Engineer: The target is quinol monooxygenase YgiN from Actinomycetes.

Target sequence: MTDGPSSEVLRVVATIPITAEGVAAAGAALAALAAASERDEEGCVGYEVFESTSAPGTFVTIEAWRSVDDMNAHMSTPHVAEAFGVLGPLLAGELGLHTLKPLA

Starting nanobody, numbered sequentially along the chain: EVQLVESGGGVVQPGRSLRLSCAASGFTLSDDIMHWVRQAPGKGLEWIGNIKADGSIDYNPSLKSLVTISRDDSTNTLYLQMNSLRAEDTAIYYCARIHIGDLEEFPGRVEFSWGKGTLVTVSS

This is the structural model for those sequences.
Amino acid sequence: MTDGPSSEVLRVVATIPITAEGVAAAGAALAALAAASERDEEGCVGYEVFESTSAPGTFVTIEAWRSVDDMNAHMSTPHVAEAFGVLGPLLAGELGLHTLKPLA
Amino acid sequence: EVQLVESGGGVVQPGRSLRLSCAASGFTLSDDIMHWVRQAPGKGLEWIGNIKADGSIDYNPSLKSLVTISRDDSTNTLYLQMNSLRAEDTAIYYCARIHIGDLEEFPGRVEFSWGKGTLVTVSS
Repeated sequence: MTDGPSSEVLRVVATIPITAEGVAAAGAALAALAAASERDEEGCVGYEVFESTSAPGTFVTIEAWRSVDDMNAHMSTPHVAEAFGVLGPLLAGELGLHTLKPLA
Repeated sequence: EVQLVESGGGVVQPGRSLRLSCAASGFTLSDDIMHWVRQAPGKGLEWIGNIKADGSIDYNPSLKSLVTISRDDSTNTLYLQMNSLRAEDTAIYYCARIHIGDLEEFPGRVEFSWGKGTLVTVSS
């Protein structure tokens, strides 16, 4: 059973600016978040974490969710709450989140 | 202007019960996802449970028989009732808010807020 083509998948990019002192802890927390999301959530199609090469200390997530409802459920999970508990004190700026519409 | 203030912590004997409060201002509790999380000394964060905008509640399965989450919309206050407290329940307890805008809009916003925590010490 398939959930349709990739054009129905909700694509999300988050930008997470982290203090220089917090980079190691934030990286570990985001890696754990990605792993838990892919392991525990059927609605998680993909969850990848990166650190920007042009803005060191800014982490970027590239996510894919089966539906908007699954992304909303994700935000209620224990692994999100735990990750944000680590990340919150380490933020160097506003966390940005962008849901994406495919253009091609 | 979002503020979360936990209270009700203190020193308590094993086997006793304790009710923690999280007073919220700057937003309406019933509009957002609220979590309780704790951190024991020297350990990572442990999720206790949530209450969602529609009032449904999820609990950490390992704690489900020991805790109850509720909220009082008239006072905009979130509660954590803890029963049969054990030494391993010693921790700083935090309430946390996750606000999810309509993720179909561009750009979408997710905001999170944490309280400063309240210390519970379970000691004989």

Analyst: All structures and binding outcomes here are predictions, with no experimental support.

Engineer: Would I to W at position 98, with F to S at position 106, hurt the binder's grip?

Analyst: Yes, it would greatly weaken predicted binding. Binder I98 rests against target M75, and binder F106 grazes target H98. The mutant cannot be placed reliably on the target. Tryptophan may be too bulky, but either mutation could be responsible.

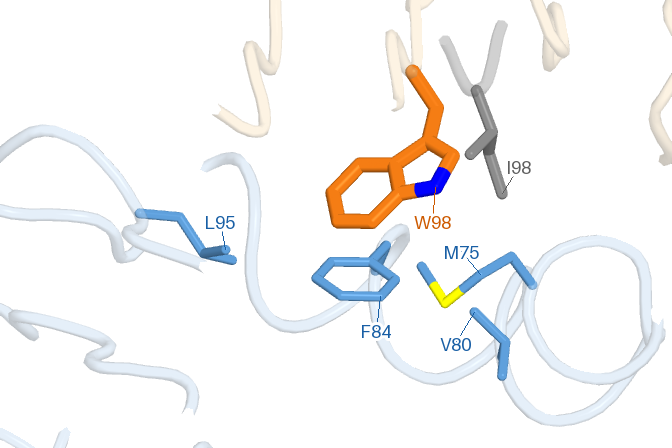
I to W at position 98 near target M75, V80 and F84, with the old side chain gray, the new orange and target residues blue. Throughout, dashed lines are the polar contacts of just the one model drawn; the text counts only contacts that most of the models share.

Engineer: How would you characterise H to R at position 35 with F to M at position 112?

Analyst: Severely impaired binding is predicted. Binder H35 contacts target S76 and A81, while binder F112 meets target F84 and L95. No dependable arrangement emerges for the mutant. A long, charged arginine may fit poorly, or the phenyl ring may be missed.

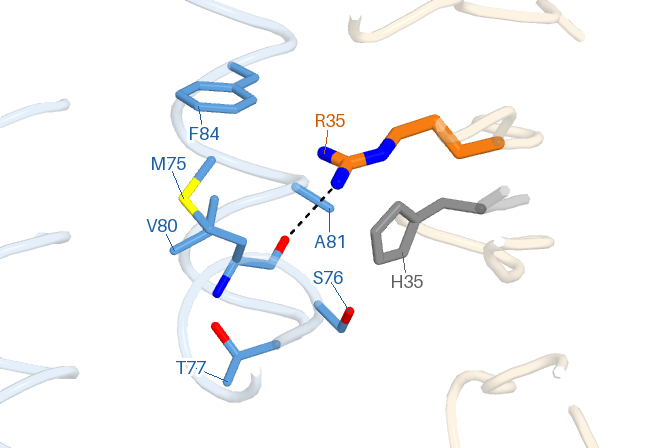
H to R at position 35, near target M75, S76 and A81.

Engineer: After I to L at position 100 and E to D at position 104, does it bind more or less avidly?

Analyst: More avidly, the prediction suggests. Binder L100 keeps isoleucine's contact with target M75 and adds N72, perhaps because leucine branches farther from the backbone. Binder E104 brushed target V68, whereas the shorter D104 has no steady partner. Both mutations enter the best design so far.

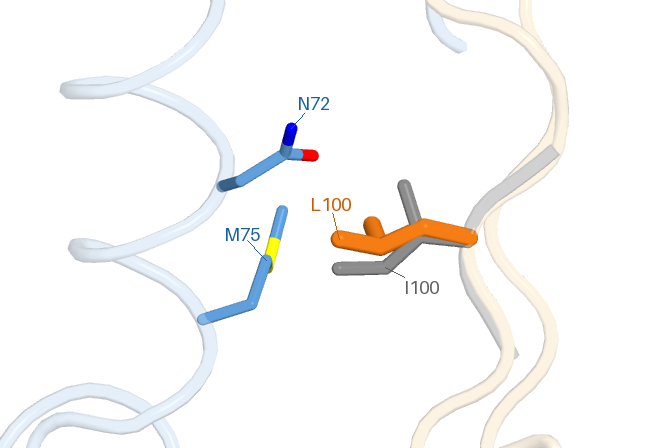
I to L at position 100, beside target N72 and M75.

Engineer: Is binding better after L to I at position 100 and G to S at position 108?

Analyst: Not better; about unchanged in the model. Binder I100 gives up target N72. Binder S108 keeps the backbone hydrogen bond to target L97 and adds packing there. Gains and losses may cancel, and neither mutation is kept.

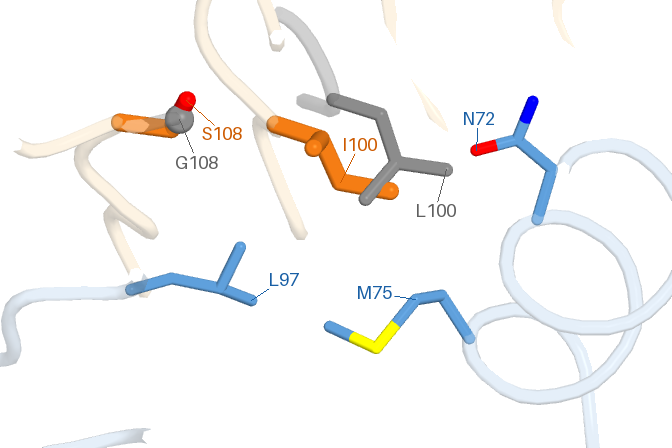
L to I at position 100 and G to S at position 108, with target N72, M75 and L97.

Engineer: Any binding penalty from G to A at position 108?

Analyst: None; it's a predicted bonus. Binder A108 retains the backbone bond to target L97 and now nestles against it. Binder P107 gains target G96 and H98, and binder V110 gains target L95, though binder L100 loses target N72. The added methyl may fill a small gap and steady the CDR3 loop. It joins the best design so far.

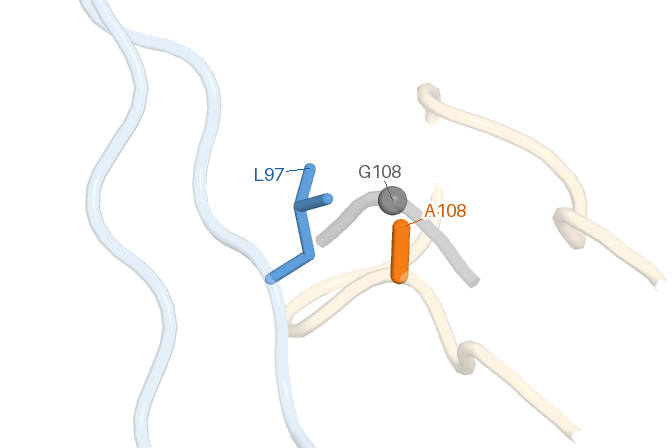
G to A at position 108, beside target L97.

Engineer: Is binding enhanced by L to I at position 103 with A to L at position 108?

Analyst: No, predicted binding is diminished. Binder L103 sits against target M71 and T99, whereas I103 only skims them and V68. Binder L108 contacts target L97 just as alanine does. Looser packing at 103 is a plausible cause, though not an isolated one.

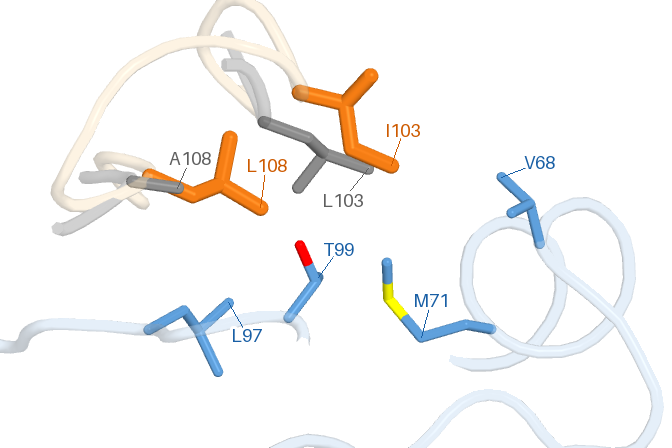
L to I at position 103 and A to L at position 108, with target M71, L97 and T99.

Engineer: Would I to L at position 33 hurt the grip?

Analyst: No, binding is expected to hold about steady. Both side chains meet target M75 and S76, suggesting either shape fits. Binder K52 loses target S76 and binder I98 loses target M75, without evident cost. The binder keeps I33.

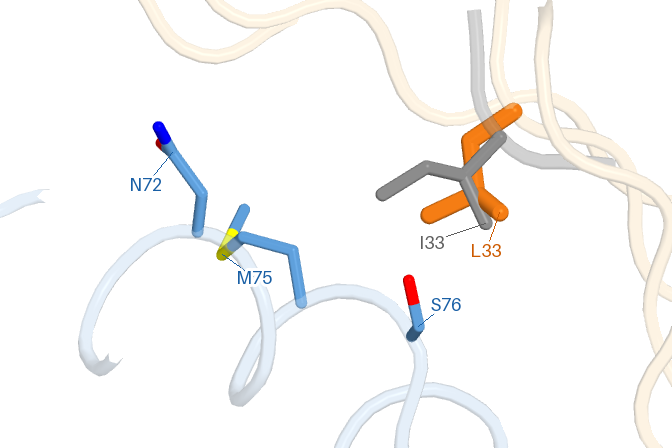
I to L at position 33, near target N72, M75 and S76.

Engineer: What is the outcome of L to F at position 103 with P to I at position 107?

Analyst: Heavily impaired binding, as modelled. Binder F103 keeps target T99 but trades M71 for V68 and N72. Binder I107 keeps target H98 but loses G96. The larger ring, the loss of proline's rigidity, or both may reshape the loop.

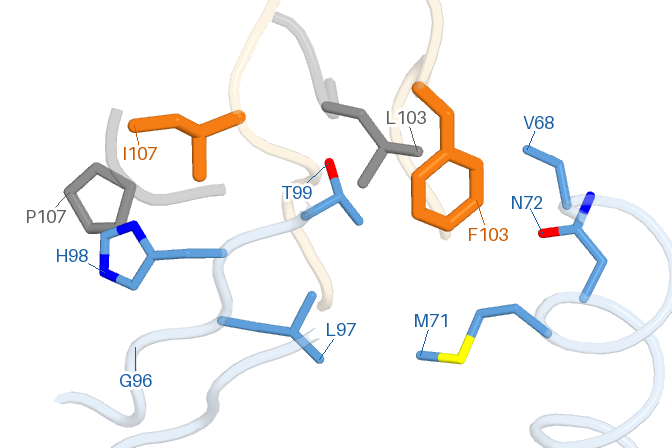
L to F at position 103 and P to I at position 107, with target V68, M71, G96 and H98.

Engineer: Does it bind more or less avidly after H to Y at position 35?

Analyst: Far less avidly, by prediction. Binder Y35 preserves histidine's hydrogen bond to the target M75 backbone and its contact with A81, but loses S76. Binder L45 and W47 also lose interactions with target E82, so the bigger ring may nudge the surfaces apart.

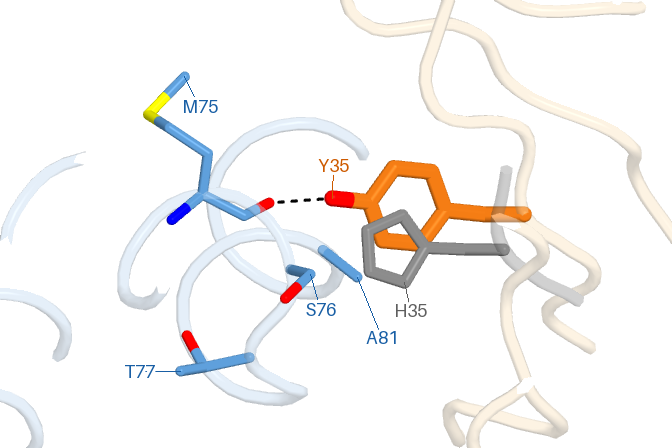
H to Y at position 35, near target M75, S76 and A81.

Engineer: Is binding better after L to Y at position 100?

Analyst: No, it's predicted to be much worse. Binder L100 now only brushes target M71, N72 and L97. Tyrosine hydrogen-bonds to target N72 and presses against M75, but binder H35 and I98 lose their interactions with that methionine, and binder L103 loses target M71. Its gains seem to come at its neighbours' expense.

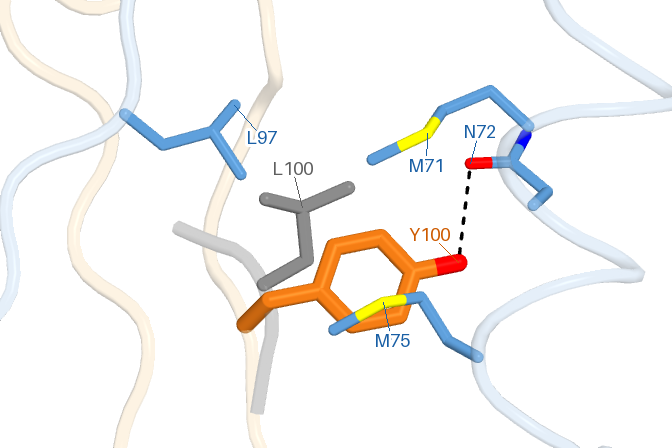
L to Y at position 100, among target M71, N72, M75 and L97.

Engineer: Any penalty from R to T at position 109 with F to V at position 112?

Analyst: Yes, a computed penalty. Either residue at binder position 109 merely grazes target E94 and L95. Binder F112 spans target F84, L87, G88 and L91, while valine reaches only F84. Underfilling that hydrophobic patch is the likelier cause.

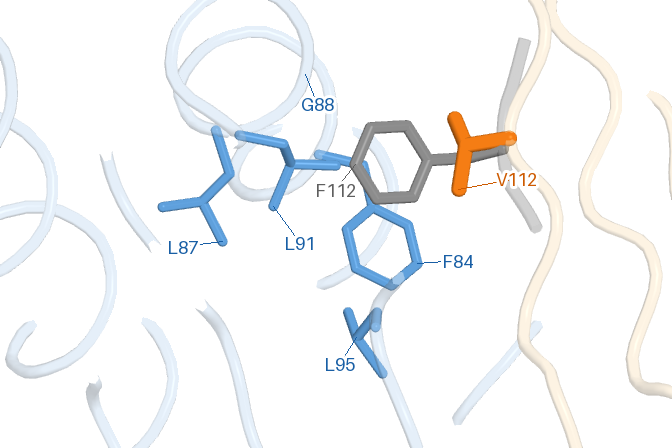
F to V at position 112, facing target F84, L87, G88 and L91.

Engineer: Does L to S at position 103 enhance binding?

Analyst: No, modelled binding is sharply diminished. Binder L103 lies against target M71 and T99, while serine makes no lasting contact. Binder F106 and P107 lose contacts too, suggesting that the hydrophobic leucine anchors this stretch of loop.

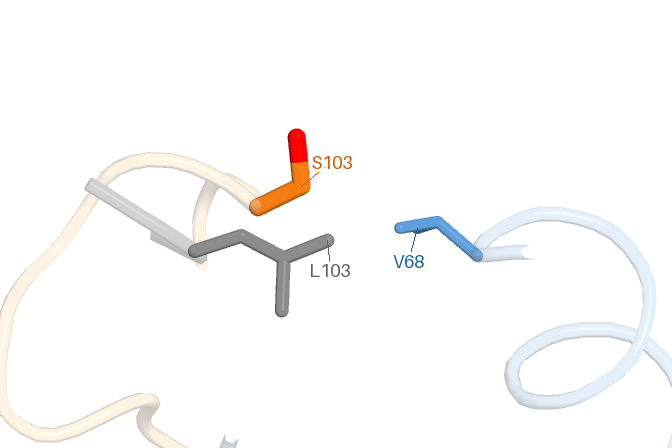
L to S at position 103 near target V68, with the old binder laid onto the new pose.

Engineer: Would N to E at position 50 hurt the grip?

Analyst: Yes, predicted binding would weaken greatly. Binder N50 hydrogen-bonds to the backbone of target S76, and the mutant has no trustworthy placement. Glutamate is longer, charged and unable to donate a hydrogen bond as asparagine can, which may explain it.

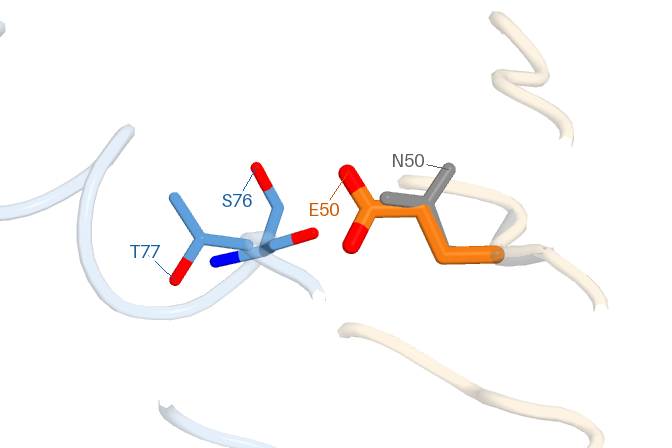
N to E at position 50 near target S76 and T77, with the mutant laid onto the earlier pose.

Engineer: How would you characterise I to H at position 33 with K to R at position 52?

Analyst: Improved binding is predicted. Binder I33 simply leaned on target M75 and S76; histidine keeps M75 and hydrogen-bonds to target N72 and S76. Binder R52 touches target S76 as lysine did, and binder I98 gains target V80. The new bonds plausibly help, but the mutations aren't separated. Both join the best design so far.

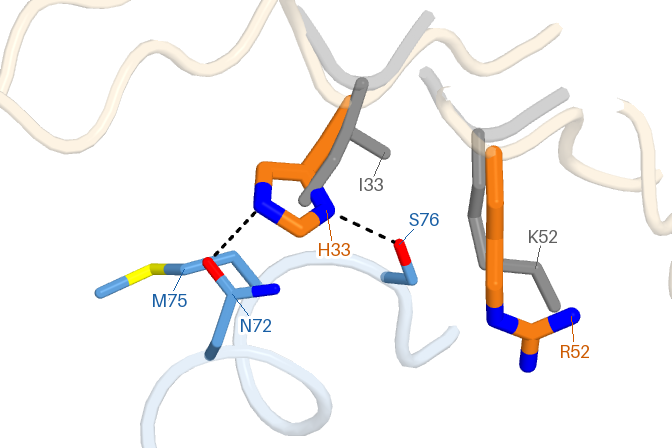
I to H at position 33 and K to R at position 52, with target N72, M75 and S76.

Engineer: After H to I at position 33 and F to V at position 112, does it bind more or less avidly?

Analyst: Much less avidly, in the model. Binder I33 cannot form histidine's hydrogen bonds to target N72 and S76, and binder V112 keeps target F84 but loses G88 and L91. Both losses probably contribute.

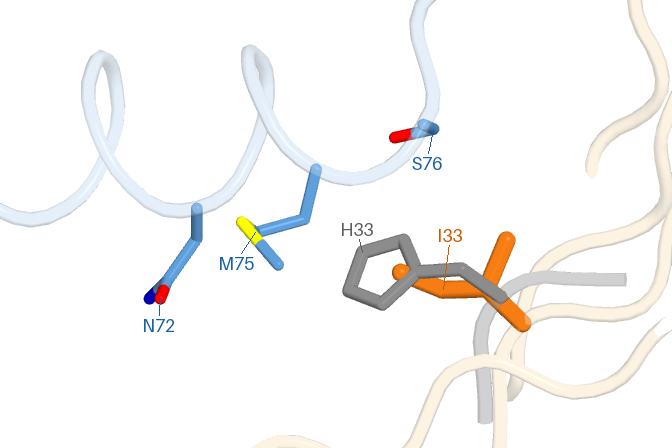
H to I at position 33, beside target N72, M75 and S76.

Engineer: Is binding better after R to Q at position 109 and F to Y at position 112?

Analyst: No, it's computed to be worse. Binder Q109 stays as peripheral as arginine, and binder Y112 covers target F84, G88 and L91 like phenylalanine. Binder H33 rearranges its contacts, and binder V110 loses a backbone bond to target L95. The hydroxyl may suit this nonpolar patch poorly, but the contacts don't settle it.

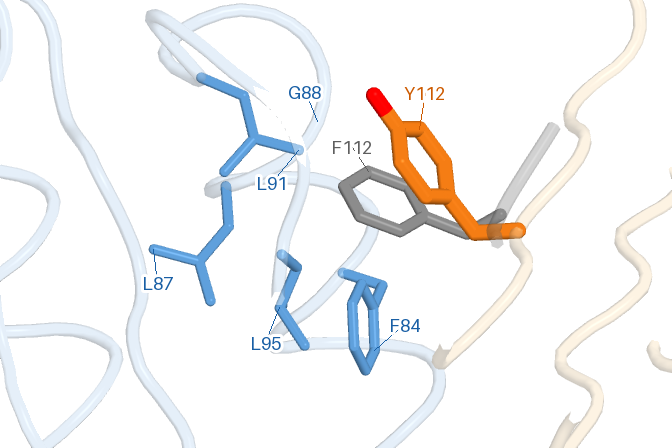
F to Y at position 112, near target F84, G88, L91 and L95.

Engineer: Any penalty from H to Y at position 35 with R to K at position 109?

Analyst: Yes, a large predicted penalty. Binder Y35 keeps target A81 but loses S76 and the bond to M75, while binder H33 loses target N72 and M75. Binder K109 lacks even arginine's faint contacts. Tyrosine alone was very costly earlier, so it is the main suspect.

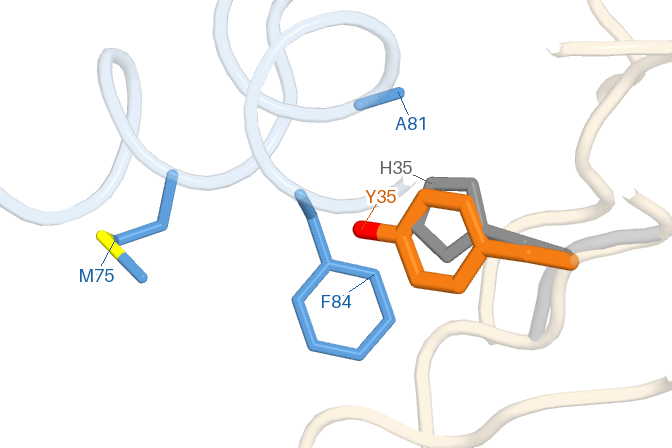
H to Y at position 35 near target M75, A81 and F84, with the old binder laid onto the new pose.

Engineer: Is binding enhanced by I to W at position 98 with F to N at position 106?

Analyst: No, it's expected to be greatly diminished. Binder I98 fits against target M75, V80 and F84, and binder F106 against target H98. The mutant finds no convincing position. Crowding is plausible, but both tryptophan mutants also remove binder F106, so the cause stays open.

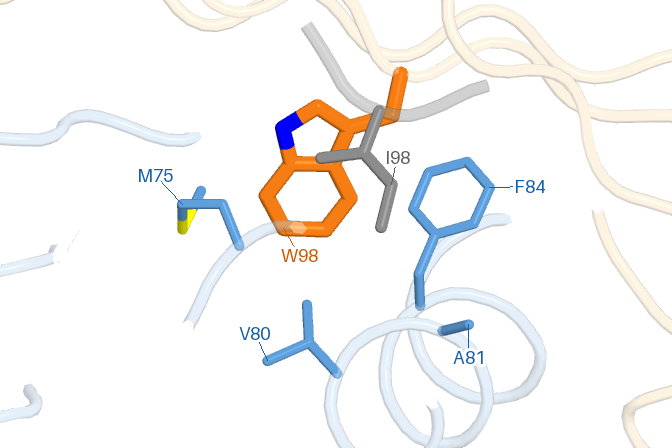
I to W at position 98, among target M75, V80, A81 and F84.

Engineer: Which design is best overall?

Analyst: The one carrying I to H at position 33, K to R at position 52, I to L at position 100, E to D at position 104 and G to A at position 108. Its interface is confidently modelled, and its predicted binding is far better than at the start.

Final sequence: EVQLVESGGGVVQPGRSLRLSCAASGFTLSDDHMHWVRQAPGKGLEWIGNIRADGSIDYNPSLKSLVTISRDDSTNTLYLQMNSLRAEDTAIYYCARIHLGDLDEFPARVEFSWGKGTLVTVSS

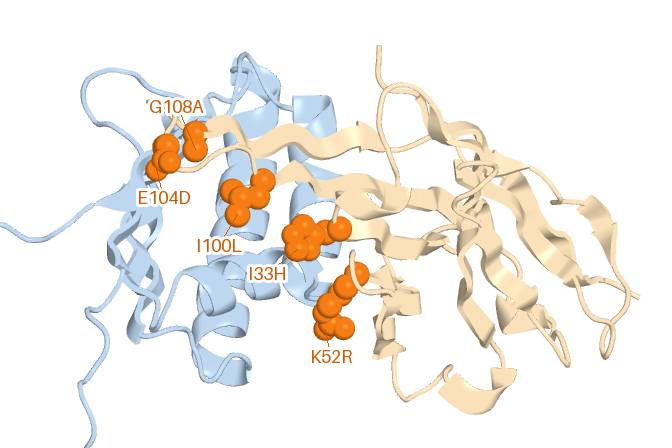
The final complex, with the target pale blue, the binder pale orange and the changed side chains as orange spheres.

Engineer: What does this target want from a binder?

Analyst: Around target N72, M75 and S76, the predictions favor compact hydrogen-bonding side chains: binder H35, N50 and H33, the last alongside R52. Along the target's L95 to T99 stretch, they favor backbone bonds from binder A108 and V110, with a small methyl at 108 and leucine at 103.

Hydrophobic contact comes from binder I98 and L100 against target M75, and binder F112 against target F84, G88 and L91. The binder's framework residues L45, W47 and W114 also touch the target, though none is varied.

The predictions disfavor tyrosine at binder position 35 or 100, glutamate at 50 and serine at 103. On paired evidence only, they also discourage tryptophan at 98 and replacing binder F106, P107 or F112. Overall, they favor modest additions that leave the neighbouring contacts largely intact.